Nanobody variants against a bacterial DUF4358 domain-containing protein

Target, DUF4358 domain-containing protein: MVLPDEFISNYYGVDVSTLDEYVFSMSETAVSAETIAILKSKDSGSTDALAASLQTVIDQKRSEMENYLPDQFQIVDKSSVHVEGNYVYLVISEHADSISQIILDGIR

Starting nanobody, numbered sequentially rather than by an antibody scheme: QVQLQESGGGLVQAGGSLRLSCAASGRTDGIFSVGWFRQAPGKEREFVATIIWIIDFTYYTDSVKGRFTISRDNAKNTVYLQMNSLKPDDTAVYYCAAIGRKFYFGTSSEDYDYWGQGTQVTVSS

Predicted structure:
Amino acid sequence: MVLPDEFISNYYGVDVSTLDEYVFSMSETAVSAETIAILKSKDSGSTDALAASLQTVIDQKRSEMENYLPDQFQIVDKSSVHVEGNYVYLVISEHADSISQIILDGIR
Amino acid sequence: QVQLQESGGGLVQAGGSLRLSCAASGRTDGIFSVGWFRQAPGKEREFVATIIWIIDFTYYTDSVKGRFTISRDNAKNTVYLQMNSLKPDDTAVYYCAAIGRKFYFGTSSEDYDYWGQGTQVTVSS
């Protein structure tokens, strides 16, 4: 589901007022860690904070999946937050490498 | 359920331009991205371009980059493919396709959940 602004701000600490555009979408099922977040910051001064906020998504998903859902834990554990220019993005997926490359190529 | 309807195909001379439209209806609030694919006679369906529905993020296959522009008008639930500098190799049936909220974003036809019926584009030399 695409997350509402109040949830993104209150739960993950993403200050949407610092963003030009953003999408933050997560699986609705507790048995899937699948996530796509693409955040376009208004300026580069916010990207470190945004990256830290997206790191909390990874950390929370890792804790939830550890010892219960090994396939999901694996895709979370290999995930990382990416910063490119004013974009901060995160892909949690078994296809994360290809999706992240498409995002990077689209930014450039 | 999402329904997609392409329009705007036709016959055009090499070097010409054509604009395709993809009108979406039904549960369009579930669309994550919309893309265009094409299939030439005797070939596999291939990716052309994609746009994310709620942000202005686009991606193109190399052979159309700089010539084709994908855009969206969310008020009309419509995605466009502006095709400039058309070549005979661009001749194909063009398909509009959409990814729902599966948290998948890609360029393979298997990534797309909803498909239009296709519109023919023919570029004469």

All structures here are computer models, and all binding effects are predicted from them, not measured.

Variant 1. Binder Phe105, which lies against target Ile99, Ile102 and Ile103, is mutated to Trp. Predicted binding deteriorates sharply versus the starting design, which remains the reference. No reliable binding pose emerges, possibly because the larger indole does not fit this helical patch of isoleucines.

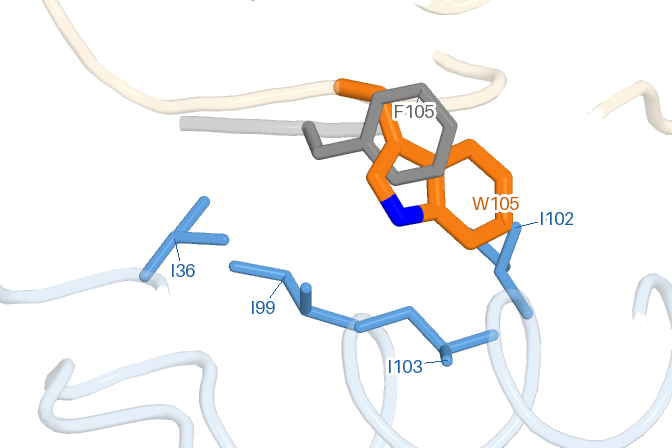
Phe105 to Trp, overlaid on the reference pose, with the old side chain gray, the new one orange and target Ile99, Ile102 and Ile103 blue. These views use one predicted model apiece and draw its polar contacts as dashes; the discussion ignores those that don't recur across predictions.

Variant 2. The binder takes Phe57 to Tyr and Phe103 to Trp. Phe57 touches target Ile103, Gly106 and Ile107, while Phe103 touches target Ser25, Met26, Ser27 and Glu34. After these mutations, the binder likely binds far more loosely. The model cannot place it confidently. Added bulk at either site could be responsible.

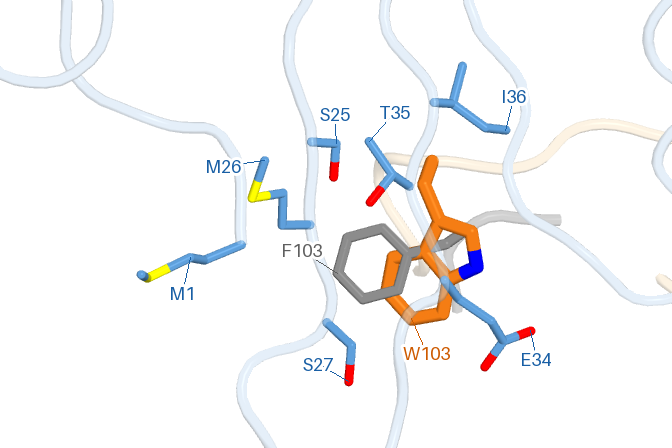
Phe103 to Trp, overlaid on the reference pose near target Ser25, Met26, Ser27 and Glu34.

Variant 3. Binder Phe103 to Leu replaces the ring resting on target Ser25, Met26, Ser27 and Glu34. The mutation appears to improve predicted binding greatly, and this variant becomes the reference. Leu103 gives up target Ser27 but reaches Thr35 and Ile36, suggesting that a smaller, branched side chain seats better. Elsewhere, binder Phe57 gains target Tyr87 and binder Tyr104 gains target Ile99, while binder Ile55 loses its packing against target Glu21 and Ile38.

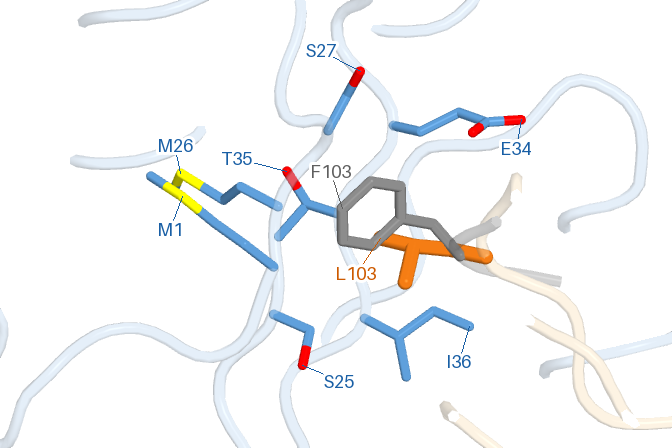
Phe103 to Leu, with target Ser25, Met26, Glu34, Thr35 and Ile36.

Variant 4. The binder mutations are Phe32 to Ile, at a contact with target Ser25 and Ile36, and Tyr59 to Asp, at a contact with target Ile102 and Asp105. The model predicts severely impaired binding and finds no dependable pose. Losing either ring may cost packing, and Asp59 could repel target Asp105.

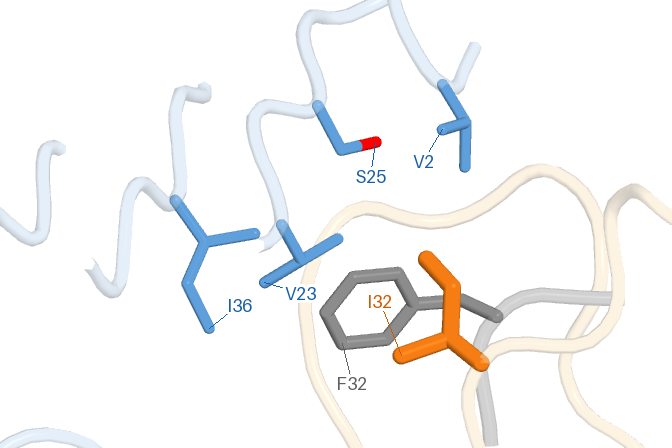
Phe32 to Ile, with target Val23, Ser25 and Ile36.

Variant 5. Binder Ile52 to Phe enlarges a residue that only grazes target Val23 and Ile38. Relative to the reference, this is predicted to make a much poorer binder. The complex no longer models convincingly, so the light contact may not mean there is room for a ring.

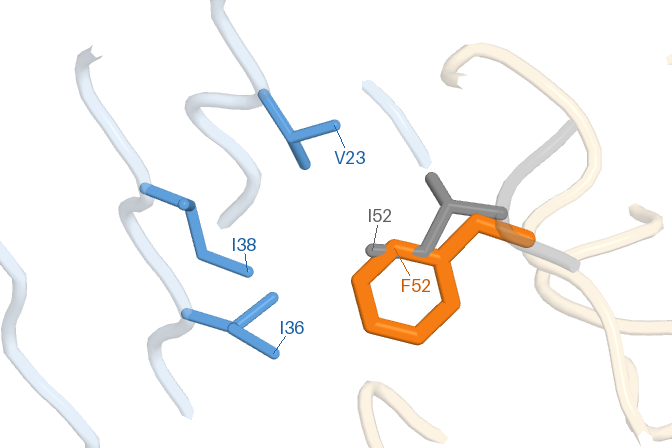
Ile52 to Phe, with target Val23, Ile36 and Ile38.

Variant 6. Asp56 to Thr and Asp111 to Val change binder residues that brush target Glu21 and His95, respectively. With both applied, predicted binding strengthens, and this variant becomes the reference. The new side chains remain peripheral, but binder Ile55 regains target Ile38, and binder Lys102 forms a salt bridge with target Glu94. Removing negative charge near an acidic surface may help, though this variant does not separate the two mutations.

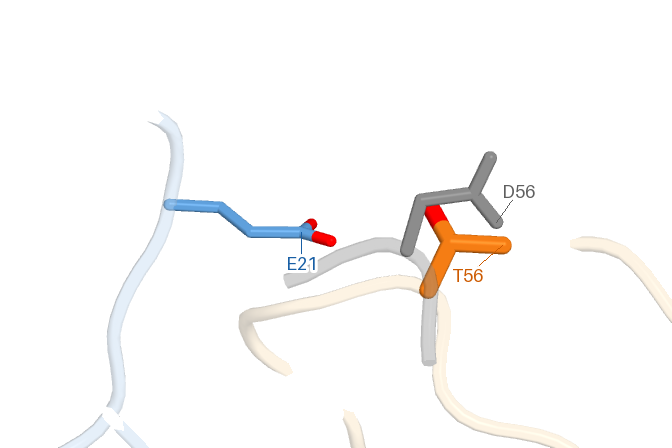
Asp56 to Thr, with target Glu21.

Variant 7. The binder takes Leu103 to Phe and Thr107 to Val. Leu103 contacts target Ser25, Met26, Glu34, Thr35 and Ile36, with a backbone hydrogen bond to Glu34, while Thr107 skims target Ile102. Computed binding falls far below the reference. Val107 stays marginal, and Phe103 trades Thr35, Ile36 and the hydrogen bond for target Ser27. Binder Phe32 and Phe57 also lose packing, which new contacts from binder Thr56 and Phe105 apparently cannot offset.

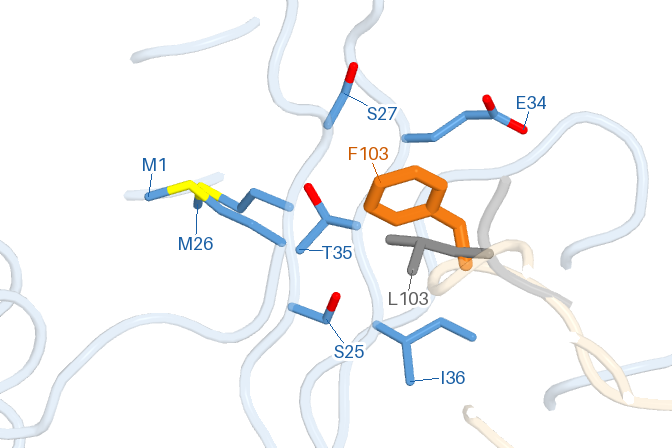
Leu103 to Phe, with target Ser27, Glu34, Thr35 and Ile36.

Variant 8. Binder Leu103 to Asp puts a charge where leucine meets target Ser25, Met26 and Glu34 through Ile36. After this mutation, the binder is expected to bind much more loosely. Asp103 hydrogen-bonds to target Ser25 but loses Met26, Thr35 and the backbone bond to Glu34. The binder's Lys102 salt bridge also disappears, as does its Phe105 contact with target Ile103. A carboxylate probably suits neither the nonpolar surface nor the neighboring Glu34.

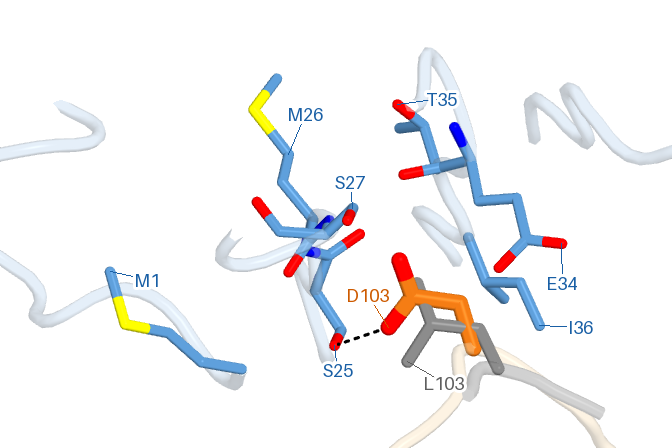
Leu103 to Asp, with target Ser25, Met26, Glu34 and Ile36.

Variant 9. Phe57 to Ala and Phe105 to Leu remove two binder rings. The first covers target Ile38, Tyr87, Ile103, Gly106 and Ile107, and the second covers target Ile102 and Ile103. The pair appears to impair modelled binding heavily. No trustworthy pose remains, plausibly because too much hydrophobic surface is lost along the target helix.

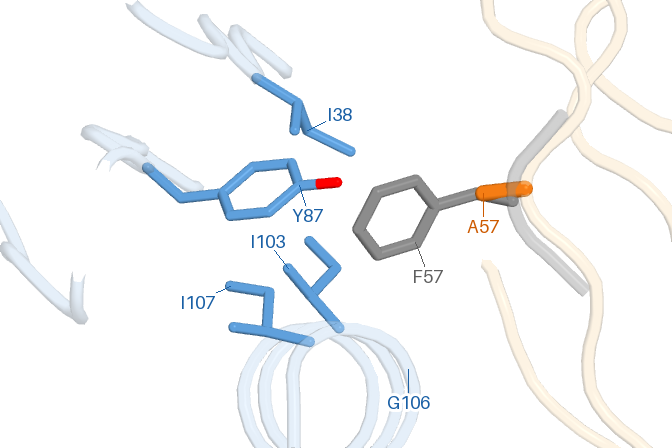
Phe57 to Ala, overlaid on the reference pose near target Ile38, Tyr87, Ile103 and Ile107.

Variant 10. Binder Lys102 to Thr replaces the salt-bridge partner of target Glu94, and Leu103 to Phe alters the contact with target Ser25, Met26 and Glu34 through Ile36. The model returns greatly weakened binding. Thr102 has no stable partner, and Phe103 touches only target Met26, Ser27 and Glu34. Binder Phe32 and Phe105 lose packing too, although binder Thr56 gains a hydrogen bond to target Glu21. Both mutations may contribute.

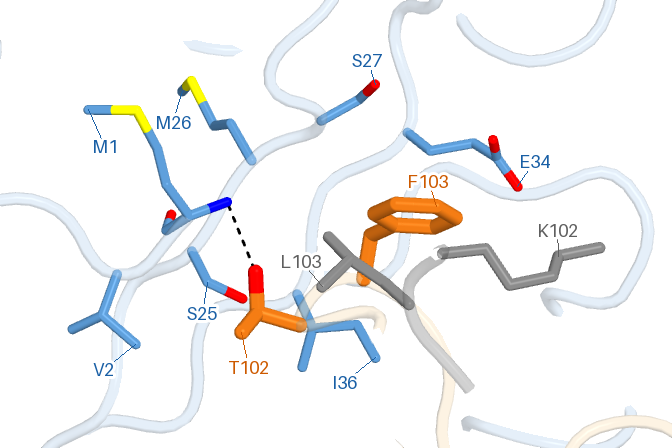
Leu103 to Phe and Lys102 to Thr, with target Met26, Ser27, Glu34 and Ile36.

Variant 11. The binder takes Phe32 to Lys, where the ring meets target Ser25 and Ile36, and Thr107 to Ile, at the edge of target Ile102. Relative to the reference, the predicted result is a far poorer binder. Its placement becomes uncertain. A charge against Ile36 is a plausible cause, but Ile107 may also matter.

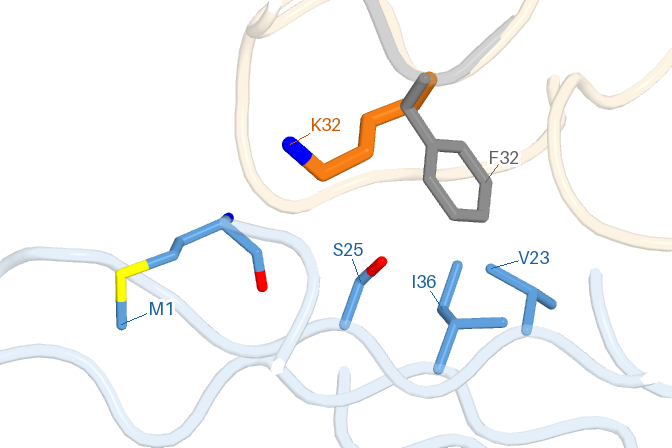
Phe32 to Lys, overlaid on the reference pose near target Val23, Ser25 and Ile36.

Variant 12. Binder Phe105 to Tyr adds a hydroxyl to the ring on target Ile102 and Ile103, and Thr107 to Glu changes a faint contact with Ile102. When both are applied, binding is expected to weaken markedly. The model settles on no clear pose, perhaps because both mutations bring extra polarity to a hydrophobic patch.

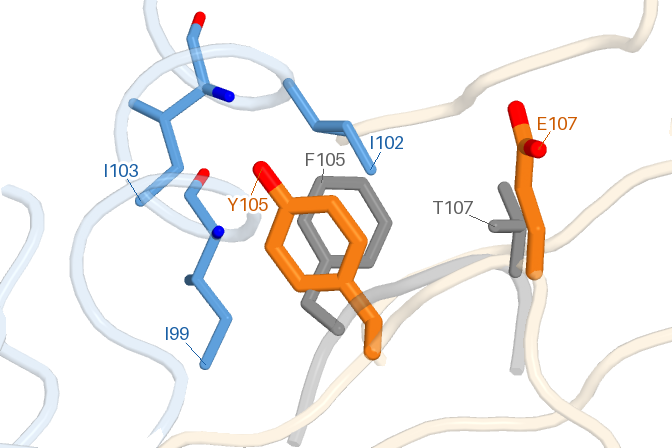
Phe105 to Tyr and Thr107 to Glu, overlaid on the reference pose near target Ile99, Ile102 and Ile103.

Variant 13. The binder mutations are Ile52 to Leu and Phe57 to Ile. Ile52 grazes target Ile38, while Phe57 lies against target Ile38, Tyr87, Ile103, Gly106 and Ile107. Predicted binding improves over the reference, and both mutations are carried forward. Leu52 still only grazes Ile38, and Ile57 keeps Ile38, Gly106 and Ile107 while losing the others. These contacts do not explain the gain, and neither mutation can be credited alone.

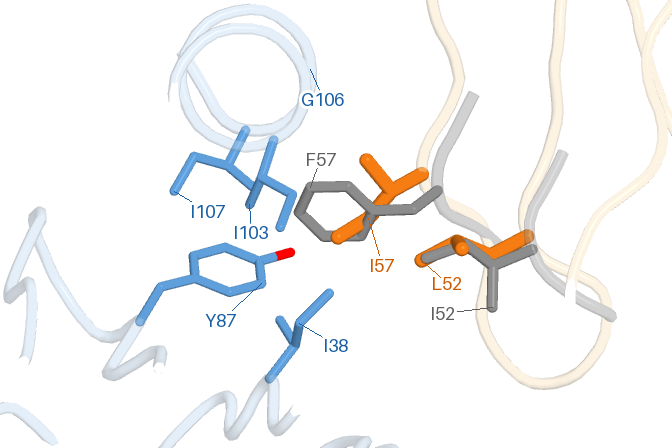
Phe57 to Ile and Ile52 to Leu, with target Ile38, Tyr87, Gly106 and Ile107.

Variant 14. Binder Leu103 to Phe now comes alone, at the contact with target Ser25, Met26 and Glu34 through Ile36. Afterward, the binder likely binds far less tightly. Phe103 again reaches target Ser27 at the expense of Thr35, Ile36 and the backbone hydrogen bond. Binder Phe32 loses target Ser25, and binder Ile57 loses target Ile107, suggesting that the ring also disturbs how the other loops sit.

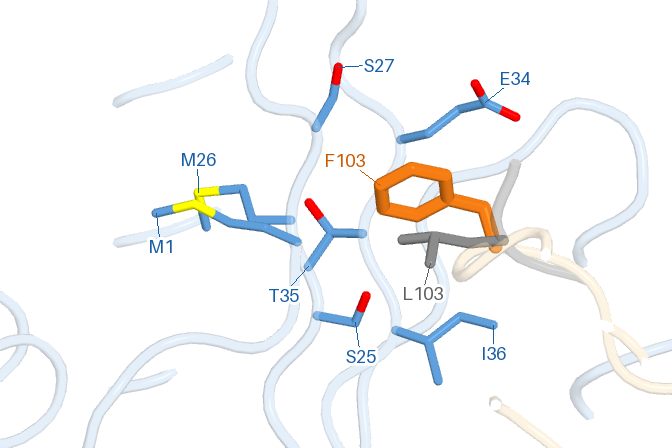
Leu103 to Phe, with target Ser25, Ser27, Thr35 and Ile36.

Variant 15. Leu52 to Gly and Thr107 to Val alter binder residues in light contact with target Ile38 and Ile102, respectively. Together they appear to impair predicted binding severely. Neither new residue holds a target contact, and binder Ile57 loses target Ile38, though binder Thr56 hydrogen-bonds to target Glu21. Glycine may leave its loop less well supported, but its effect is not isolated.

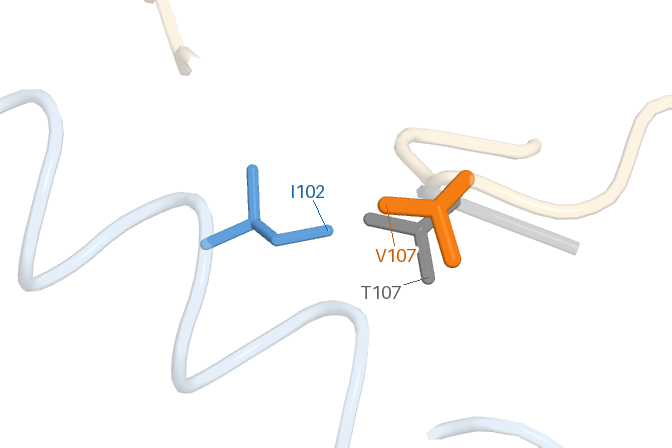
Thr107 to Val, with target Ile102.

Variant 16. Binder Thr56 to Asp restores the original residue at a glancing contact with target Glu21. The model indicates essentially unaltered binding, and the reference keeps Thr56. Asp56 is just as peripheral. This suggests that Asp111 to Val supplies the gain in variant 6, although the surrounding sequence has since changed.

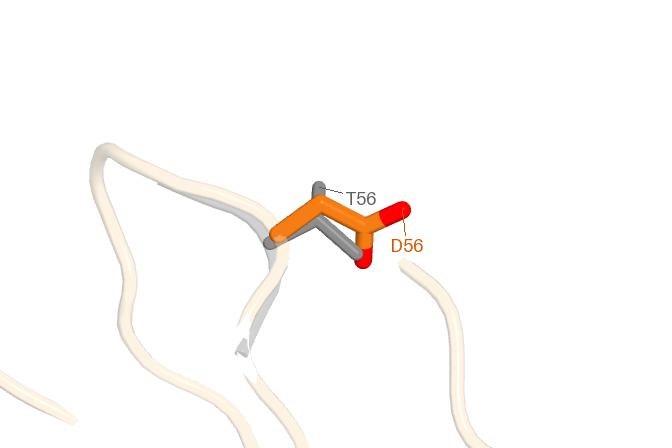
Thr56 to Asp, with no target residue near enough to be drawn.

Variant 17. The binder takes Leu103 to Arg and Tyr104 to Arg. Leu103 touches target Ser25, Met26 and Glu34 through Ile36, and Tyr104 touches target His95 and Ile99. Against the reference, the pair makes a much poorer binder in the model. No credible pose is found. Long, charged side chains probably cannot replace the lost packing, even with target acids nearby.

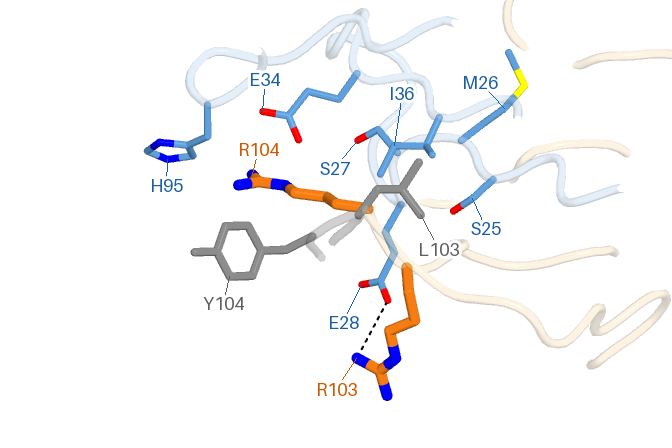
Leu103 to Arg and Tyr104 to Arg, with target Met26, Glu28, Glu34 and His95.

Variant 18. Binder Tyr59 to Arg replaces the ring on target Ile102 and Asp105, and Leu103 to Arg replaces the leucine on target Ser25, Met26 and Glu34 through Ile36. With both in place, predicted binding weakens greatly. The binder again lacks a well-defined pose, so any attraction to Asp105 or Glu34 seems insufficient to make up for lost packing.

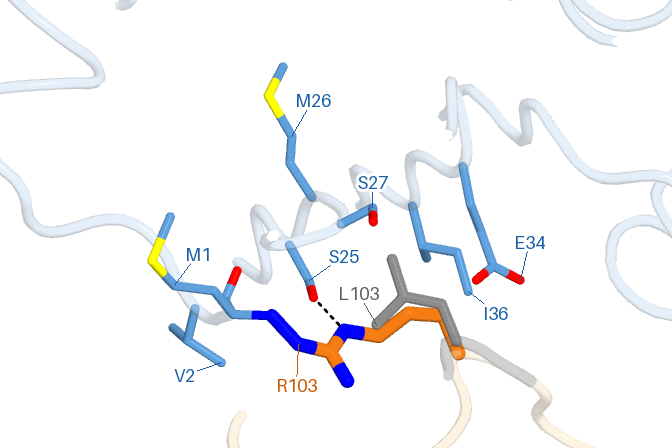
Leu103 to Arg, with target Ser25, Met26, Glu34 and Ile36.

The best design overall is variant 13, which carries Ile52 to Leu, Asp56 to Thr, Phe57 to Ile, Phe103 to Leu and Asp111 to Val. Its interface is modelled with confidence, and it is predicted to bind far better than the starting nanobody.

Final sequence: QVQLQESGGGLVQAGGSLRLSCAASGRTDGIFSVGWFRQAPGKEREFVATILWIITITYYTDSVKGRFTISRDNAKNTVYLQMNSLKPDDTAVYYCAAIGRKLYFGTSSEVYDYWGQGTQVTVSS

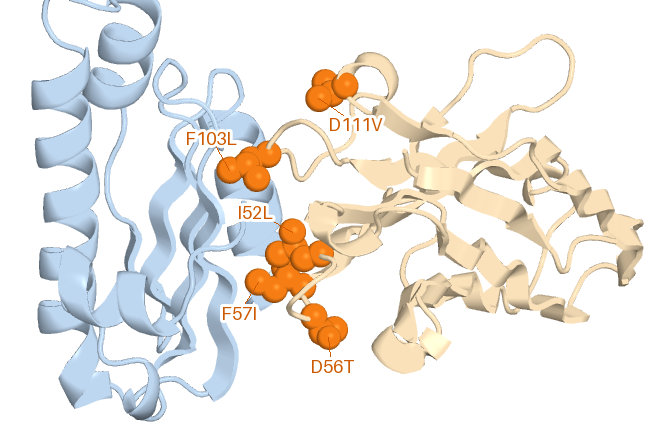
The final complex, with the target pale blue, the binder pale orange and the side chains that differ from the start as orange spheres.

Against this target, the predictions favor hydrophobic side chains of closely matched size. The clearest preference is for Leu at binder position 103, reaching target Thr35 and Ile36 and making a backbone hydrogen bond to Glu34. Phe and Asp each fare much worse there. Binder position 105 favors Phe against target Ile102 and Ile103. Trp alone is strongly disfavored, as are Leu and Tyr in paired mutations.

The favored interface also keeps binder Phe32 on target Ser25 and Ile36, binder Tyr59 on target Ile102 and Asp105, and binder Tyr104 on target His95 and Ile99, although these rings are only replaced alongside other mutations. Aliphatic binder residues Ile54, Ile55 and Ile57, with Leu52 beside them, cover the area around target Val23, Ile38 and Ile107. At the rim, the predictions favor binder Lys102 paired with target Glu94 and probably Val over Asp at binder position 111, while position 56 accepts Thr or Asp. They argue against larger rings, Phe at binder position 52, and charges in place of the residues that do the packing.